# Nanobody variants against a SET domain methyltransferase

The target is a SET domain-containing protein-lysine N-methyltransferase from the Terrabacteria group.

Target sequence: MHPHRPDHWLHAAVEVRPSPIAGRGLFARAPIAAGTVVARLGGRLVDDAGLRAAFADADGYVDTIVVDAGRHLLLAPGGDIRFANHACDPNLGWADEYTLVATSGIAGGDELTSDYSTSTVDADWVLRCHCPSTRCRQMVTGEDWRIPQLQQRYAGWWPPYLQRLIDGSA

Starting nanobody, numbered sequentially along the chain: EVQLLESGGGEVQPGGSLRLSCAASGFTISENQMHWYRQAPGKQREWVSTIDDRGTIDYAESVKGRFTISRDNAKNTLYLQMSSLRAEDTAVYYCARLNENFAPYIVWGQGTLVTVKP

All structures and outcomes here are computed predictions, not laboratory measurements.

1. The binder's Asn101 lies against target Tyr61 and Asp63, its Tyr105 against Leu51 and Phe55, and its Ile106 against Asp124 and Trp125. Is binding better with methionine in place of Asn101 and tryptophan in place of both Tyr105 and Ile106, or not? It is predicted to be worse, so the starting design remains the parent, the best design so far. The variant has no reliable placement on the target. Three larger side chains may crowd the CDR3 loop, but the blame cannot be assigned to any one.

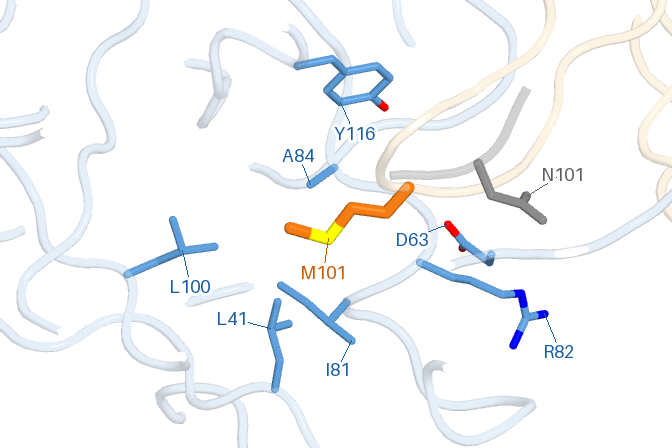
Methionine in place of binder Asn101, near target Asp63, Ile81 and Arg82, with the old side chain gray, the new one orange and target residues blue. Throughout, dashed lines are the polar contacts of just the one model drawn; the text follows the consensus of the predictions, so the two can differ.

2. With only leucine in place of Asn101, the binder residue beside target Tyr61 and Asp63, does the variant bind more tightly than the parent? No, it is predicted to bind less tightly, and it is dropped. Its contacts are too uncertain to describe. Leucine is close to asparagine in size but cannot hydrogen-bond through its side chain, which may matter next to an aspartate.

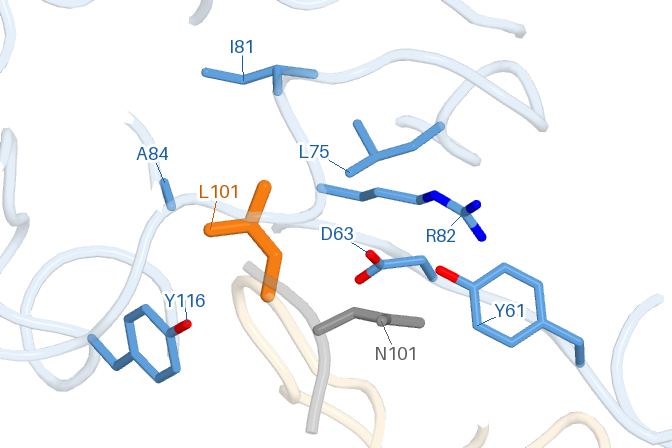
Leucine in place of binder Asn101, near target Tyr61, Asp63 and Arg82.

3. In CDR1, the binder's Gln33 rests against target Arg128 and hydrogen-bonds to its backbone. What does phenylalanine in place of Gln33 do to binding? It impairs predicted binding, and the parent stands. No dependable complex emerges. The ring cannot make glutamine's hydrogen bond, and its bulk may be hard to fit so near the target's main chain.

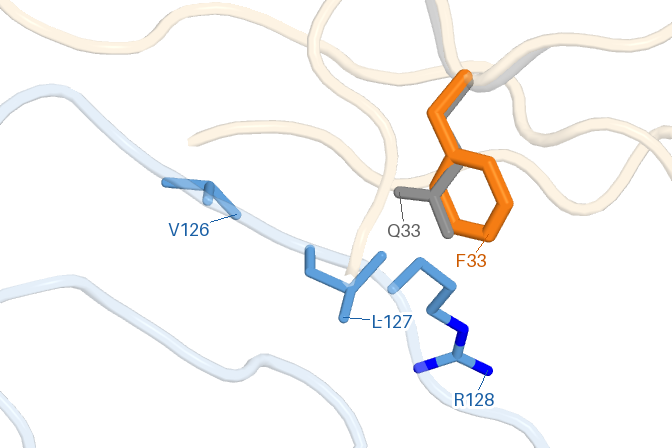
Phenylalanine in place of binder Gln33, laid onto the parent's pose beside target Val126, Leu127 and Arg128.

4. Ala103, in the binder's CDR3, nestles against target Asp63, Thr64 and Ile65. Is glutamine in place of Ala103 good or bad for binding? Bad, according to the prediction, so alanine stays. The binder's position becomes uncertain. Target Thr64 and Ile65 belong to a strand, and a loop running close alongside it probably has little room for a long side chain.

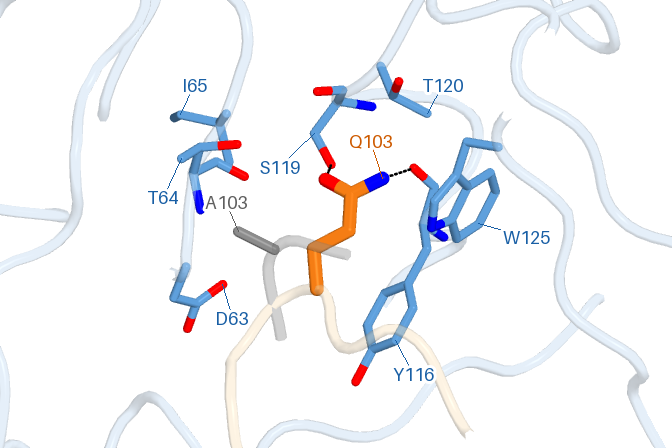
Glutamine in place of binder Ala103, near target Asp63, Thr64, Ile65 and Tyr116.

5. True or false: with aspartate in place of Gln33, whose amide bonds to the backbone of target Arg128, the nanobody binds less tightly than the parent? True, it is predicted to bind less tightly, and the mutation is discarded. No new contacts can be trusted. An acid near an arginine looks attractive, but the original bond goes to the backbone, which the shorter aspartate may be unable to engage.

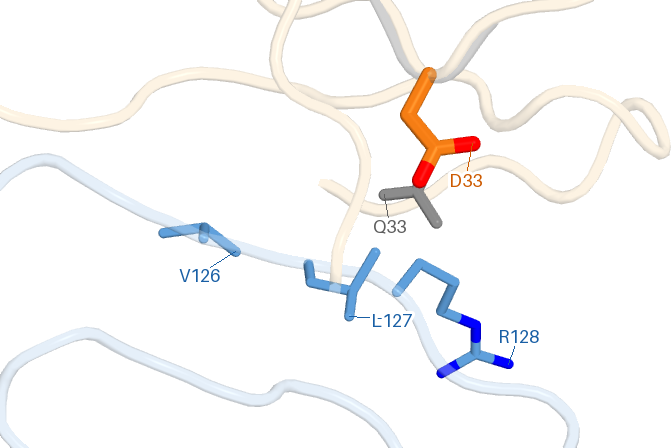
Aspartate in place of binder Gln33, laid onto the parent's pose beside target Val126, Leu127 and Arg128.

6. Would a binder with glutamate in place of Gln33, again facing target Arg128, be a stronger or a weaker candidate? Weaker, the prediction suggests, so the parent is unchanged. This variant also lacks a convincing pose. Glutamate keeps glutamine's length but gains a charge and loses the ability to donate a hydrogen bond, so reach alone seems insufficient.

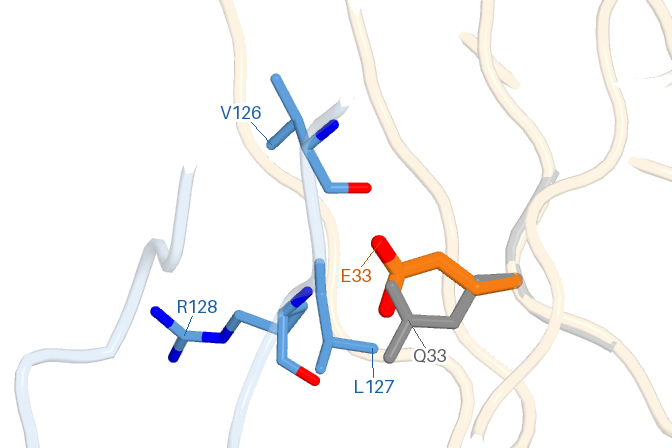
Glutamate in place of binder Gln33, laid onto the parent's pose beside target Val126, Leu127 and Arg128.

7. Is binding better with asparagine in place of Gln33, the binder's link to the backbone of target Arg128, or not? It is computed to be worse, and glutamine stays. The modelled complex is again unreliable. Asparagine keeps the amide but is one carbon shorter. Taken together, the substitutions here suggest that the position needs both glutamine's length and its neutral amide.

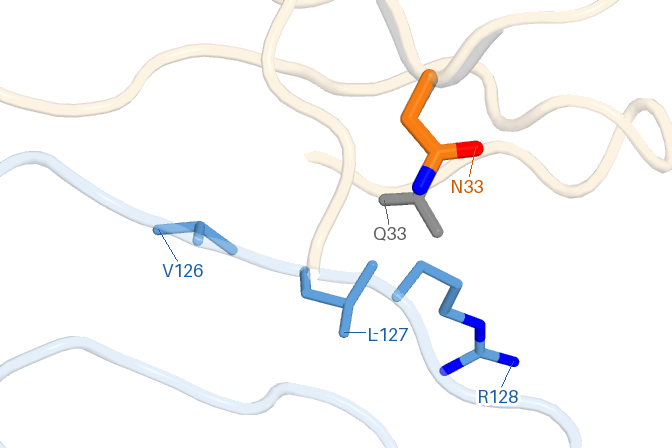
Asparagine in place of binder Gln33, laid onto the parent's pose beside target Val126, Leu127 and Arg128.

8. The binder's Arg54 leans on target His130, its Arg97 just grazes Gly60 and Tyr61, and its Tyr105 meets Leu51 and Phe55. With proline in place of Arg54, lysine in place of Arg97 and leucine in place of Tyr105, does the variant bind more tightly than the parent? Yes, it is predicted to bind more tightly, and all three mutations pass into the new parent. Leu105 now touches target Val62, while Pro54 and Lys97 make no consistent contact with the target. Elsewhere, binder Thr50 reaches target Arg128, and binder Asp52 stops packing against His130. These contacts do not explain the gain, and this step cannot show which mutation produces it.

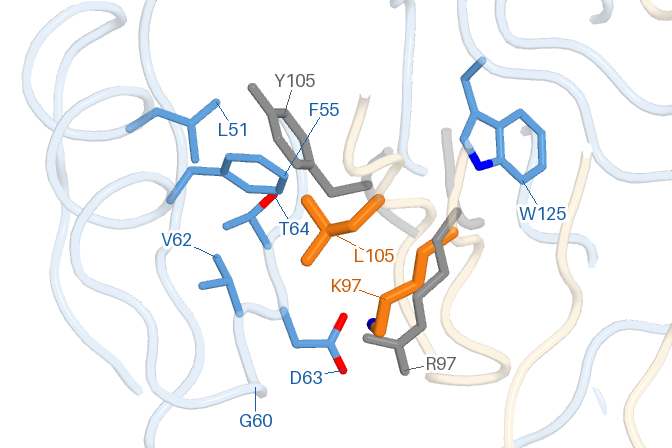
Leucine in place of binder Tyr105 and lysine in place of Arg97, near target Leu51, Phe55, Gly60 and Val62.

9. In CDR2, the binder's Asp58 lies against target Arg128 and forms a salt bridge with it. What does phenylalanine in place of Asp58 do to binding? It severely impairs predicted binding and is not kept. The variant finds no credible position on the target. The likely reason is that a bulky, uncharged ring removes the arginine's charge partner.

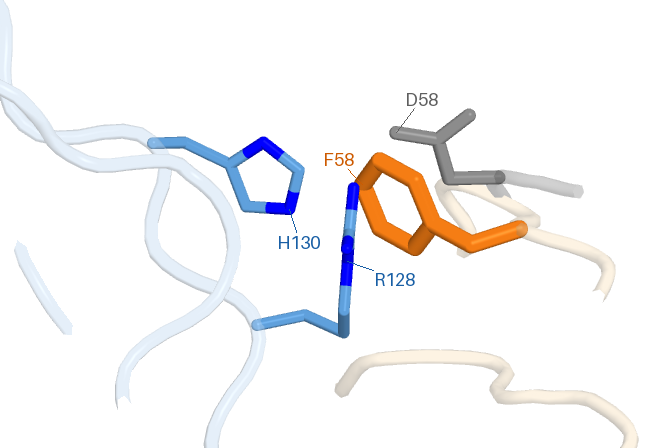
Phenylalanine in place of binder Asp58, near target Arg128 and His130.

10. Pro104, in the binder's CDR3, sits against target Thr120 and Trp125. Is isoleucine in place of Pro104 good or bad for binding? Neither: predicted binding is about the same, and the parent keeps proline. Isoleucine holds those contacts and adds target Tyr116 and Ser119, while binder Phe102 picks up Arg82 and binder Ala103 picks up Asp63. The site seems to accept either nonpolar residue, and additional contacts need not make a better design.

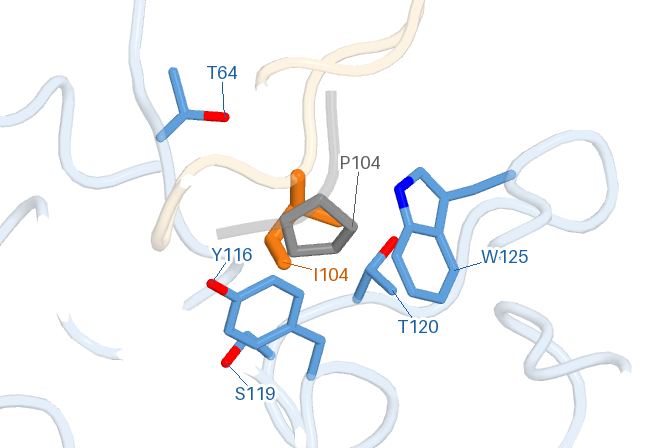
Isoleucine in place of binder Pro104, near target Tyr116, Ser119, Thr120 and Trp125.

11. The binder's Phe102 occupies a pocket lined by target Leu41, Ala84, Trp94 and Leu100. True or false: with tyrosine in place of Phe102, the variant binds less tightly than the parent? True, its predicted binding is weaker, so phenylalanine remains. No trustworthy pose shows where the tyrosine goes. It adds only a hydroxyl, but this hydrophobic pocket may offer that group neither space nor a hydrogen-bond partner.

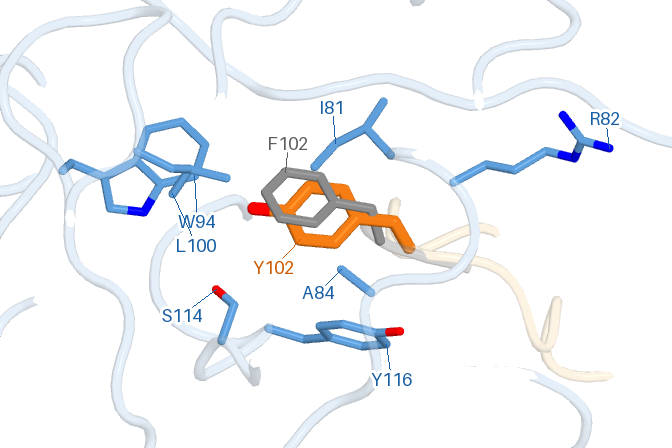
Tyrosine in place of binder Phe102, near target Ile81, Ala84, Trp94 and Leu100.

12. Pro54, in the binder's CDR2, has no lasting contact with the target. Would a variant with arginine in place of Pro54, restoring the starting residue, be a stronger or a weaker candidate? Stronger, by the prediction, and it becomes the parent. Arg54 again lies against target His130, and framework Arg45 gains a salt bridge to target Asp124, while binder Thr50 leaves Arg128. The long side chain probably supplies packing that proline cannot, which suggests that step 8 succeeds despite its proline.

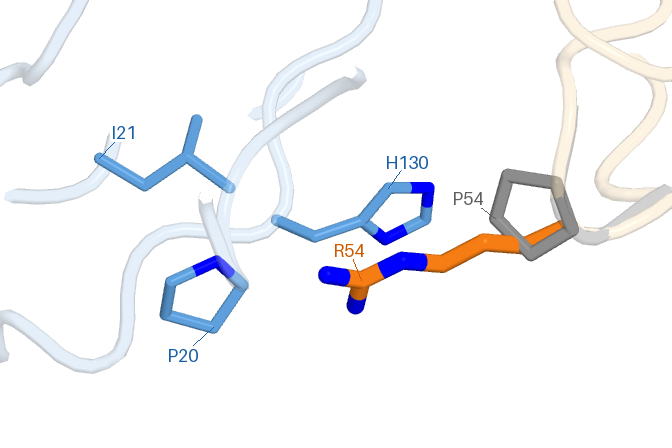
Arginine in place of binder Pro54, with the old binder laid onto the new pose, near target Pro20, Ile21 and His130.

13. Is binding better with aspartate in place of Arg54, the binder residue now resting on target His130, or not? It is predicted to be worse, and arginine is retained. Asp54 makes no stable contact, and binder Asp52 loses its hydrogen bond to His130. Binder Tyr37 shifts its packing from target Asp124 to Val126, binder Trp47 loses Val126, and binder Thr50 and Asp58 settle against Arg128. Like proline, aspartate seems too short to reach the histidine, and another acid may also disturb this already acidic loop.

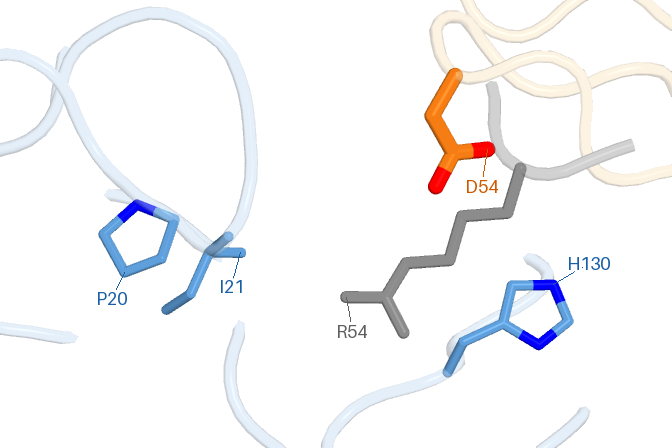
Aspartate in place of binder Arg54, near target Pro20, Ile21 and His130.

14. Late in CDR3, the binder's Ile106 touches target Asp124 and Trp125. With methionine in place of Ile106, does the variant bind more tightly than the parent? Yes, its modelled binding is tighter, and the mutation is carried forward. Met106 touches only Trp125, and the neighboring binder Leu105 gains contact with target Thr64. A flexible, unbranched side chain may fit the tryptophan ring better and let the loop settle.

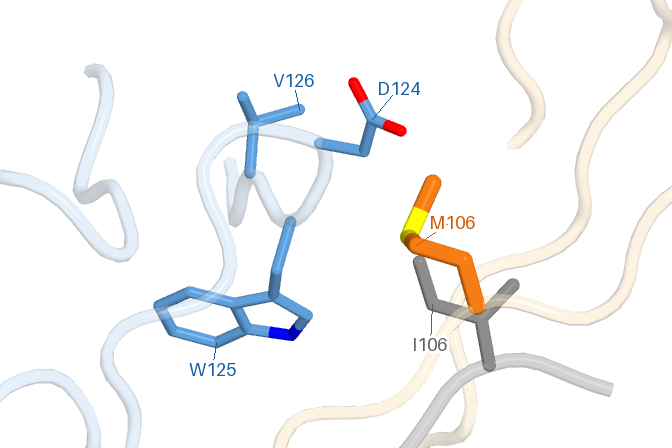
Methionine in place of binder Ile106, near target Asp124, Trp125 and Val126.

15. The binder's Leu105 lies against target Val62 and Thr64. What does tyrosine in place of Leu105, a return to the starting residue, do to binding? It enhances predicted binding, giving a new parent. Tyr105 contacts target Phe55 and Val62 and hydrogen-bonds to the Val62 backbone. Binder Arg54 and Asn101 gain hydrogen bonds to the backbones of target Pro20 and Val62, respectively, and binder Glu100 meets Leu127. In exchange, binder Tyr37 lets go of target Asp124, and binder Leu98 of Trp125. Tyrosine probably suits the site because it combines aromatic packing with a polar group that leucine lacks.

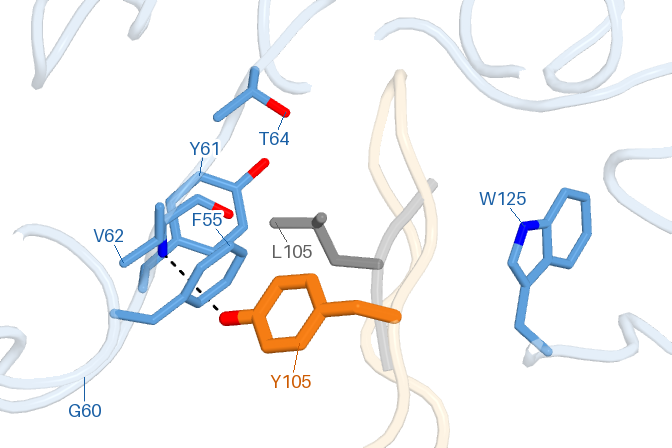
Tyrosine in place of binder Leu105, near target Phe55, Val62 and Thr64.

16. The binder's Asp52 touches target Arg128 and hydrogen-bonds to His130, its Thr56 also touches His130, and its Asn101 bonds to the Val62 backbone while resting on Asp63. Is it good or bad for binding to put glutamate in place of Asp52, valine in place of Thr56 and aspartate in place of Asn101? Very bad, in the prediction, and none is kept. No reliable complex is obtained. Glutamate may overreach the histidine, valine removes a hydroxyl, and aspartate may be repelled by target Asp63, but these effects cannot be separated.

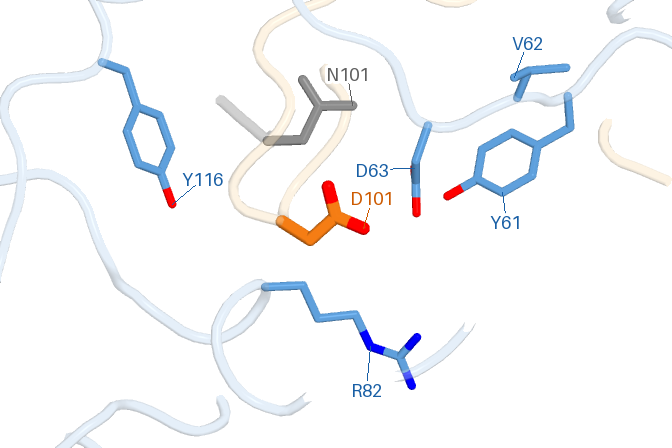
Aspartate in place of binder Asn101, near target Tyr61, Val62 and Asp63.

17. True or false: with histidine in place of Asn101, which bonds to the backbone of target Val62 and touches Asp63, the nanobody binds less tightly than the parent? False; predicted binding is roughly equal, and the parent keeps asparagine. His101 lies against target Tyr61 and Asp63 without the backbone bond, and binder Asp52 loses its packing against His130. That backbone bond therefore seems dispensable. Given leucine's result in step 2, a polar, largely uncharged side chain may be what counts.

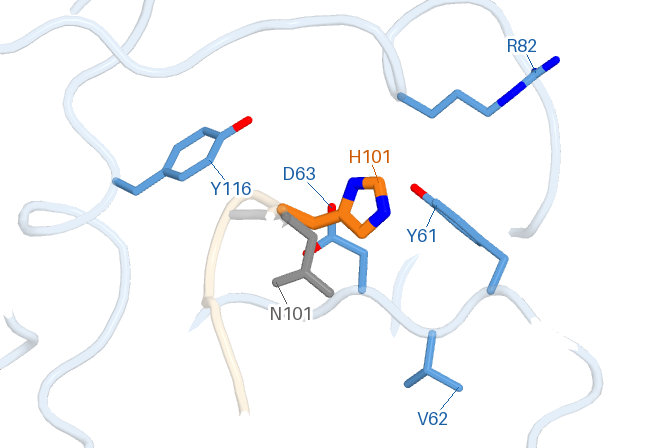
Histidine in place of binder Asn101, near target Tyr61, Val62 and Asp63.

The best design overall is the one from step 15: EVQLLESGGGEVQPGGSLRLSCAASGFTISENQMHWYRQAPGKQREWVSTIDDRGTIDYAESVKGRFTISRDNAKNTLYLQMSSLRAEDTAVYYCAKLNENFAPYMVWGQGTLVTVKP

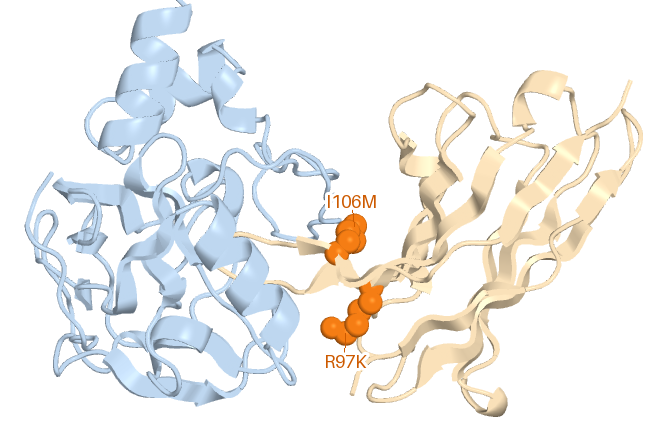
The whole final complex, with the target pale blue, the binder pale orange and the side chains that differ from the start as orange spheres.

This design has a confidently modelled interface and ranks far above the start in predicted binding, yet it differs only by lysine in place of Arg97 and methionine in place of Ile106. Step 14 isolates the benefit of methionine. Lysine probably helps too, since undoing each of its companion mutations improves the design, but it is never tested alone and its contacts offer no explanation.

The predictions favor a binder whose CDR3 brings nonpolar side chains to the target's hydrophobic patches: Phe102 against target Ile65, Ile81 and Leu100, proline or isoleucine at 104 and methionine at 106 against target Trp125, and the ring of Tyr105 against target Phe55 and Val62. In the same loop, they favor a small alanine at 103 beside target Thr64, and asparagine or histidine at 101 beside target Asp63.

Along the target's stretch from Asp124 to His130, they favor well-placed polar groups: binder Gln33 for the Arg128 backbone, binder Asp58 for that arginine's charge, and binder Arg54 against His130. Binder Asp52 and Thr56 also meet His130, and framework Arg45, Trp47 and Trp108 add modelled contacts, though none of these is varied alone.

The predictions count most heavily against phenylalanine at binder position 58 and the combined mutations at 52, 56 and 101. They also disfavor every tested replacement for Gln33, proline or aspartate at 54, leucine at 101 or 105, tyrosine at 102 and glutamine at 103.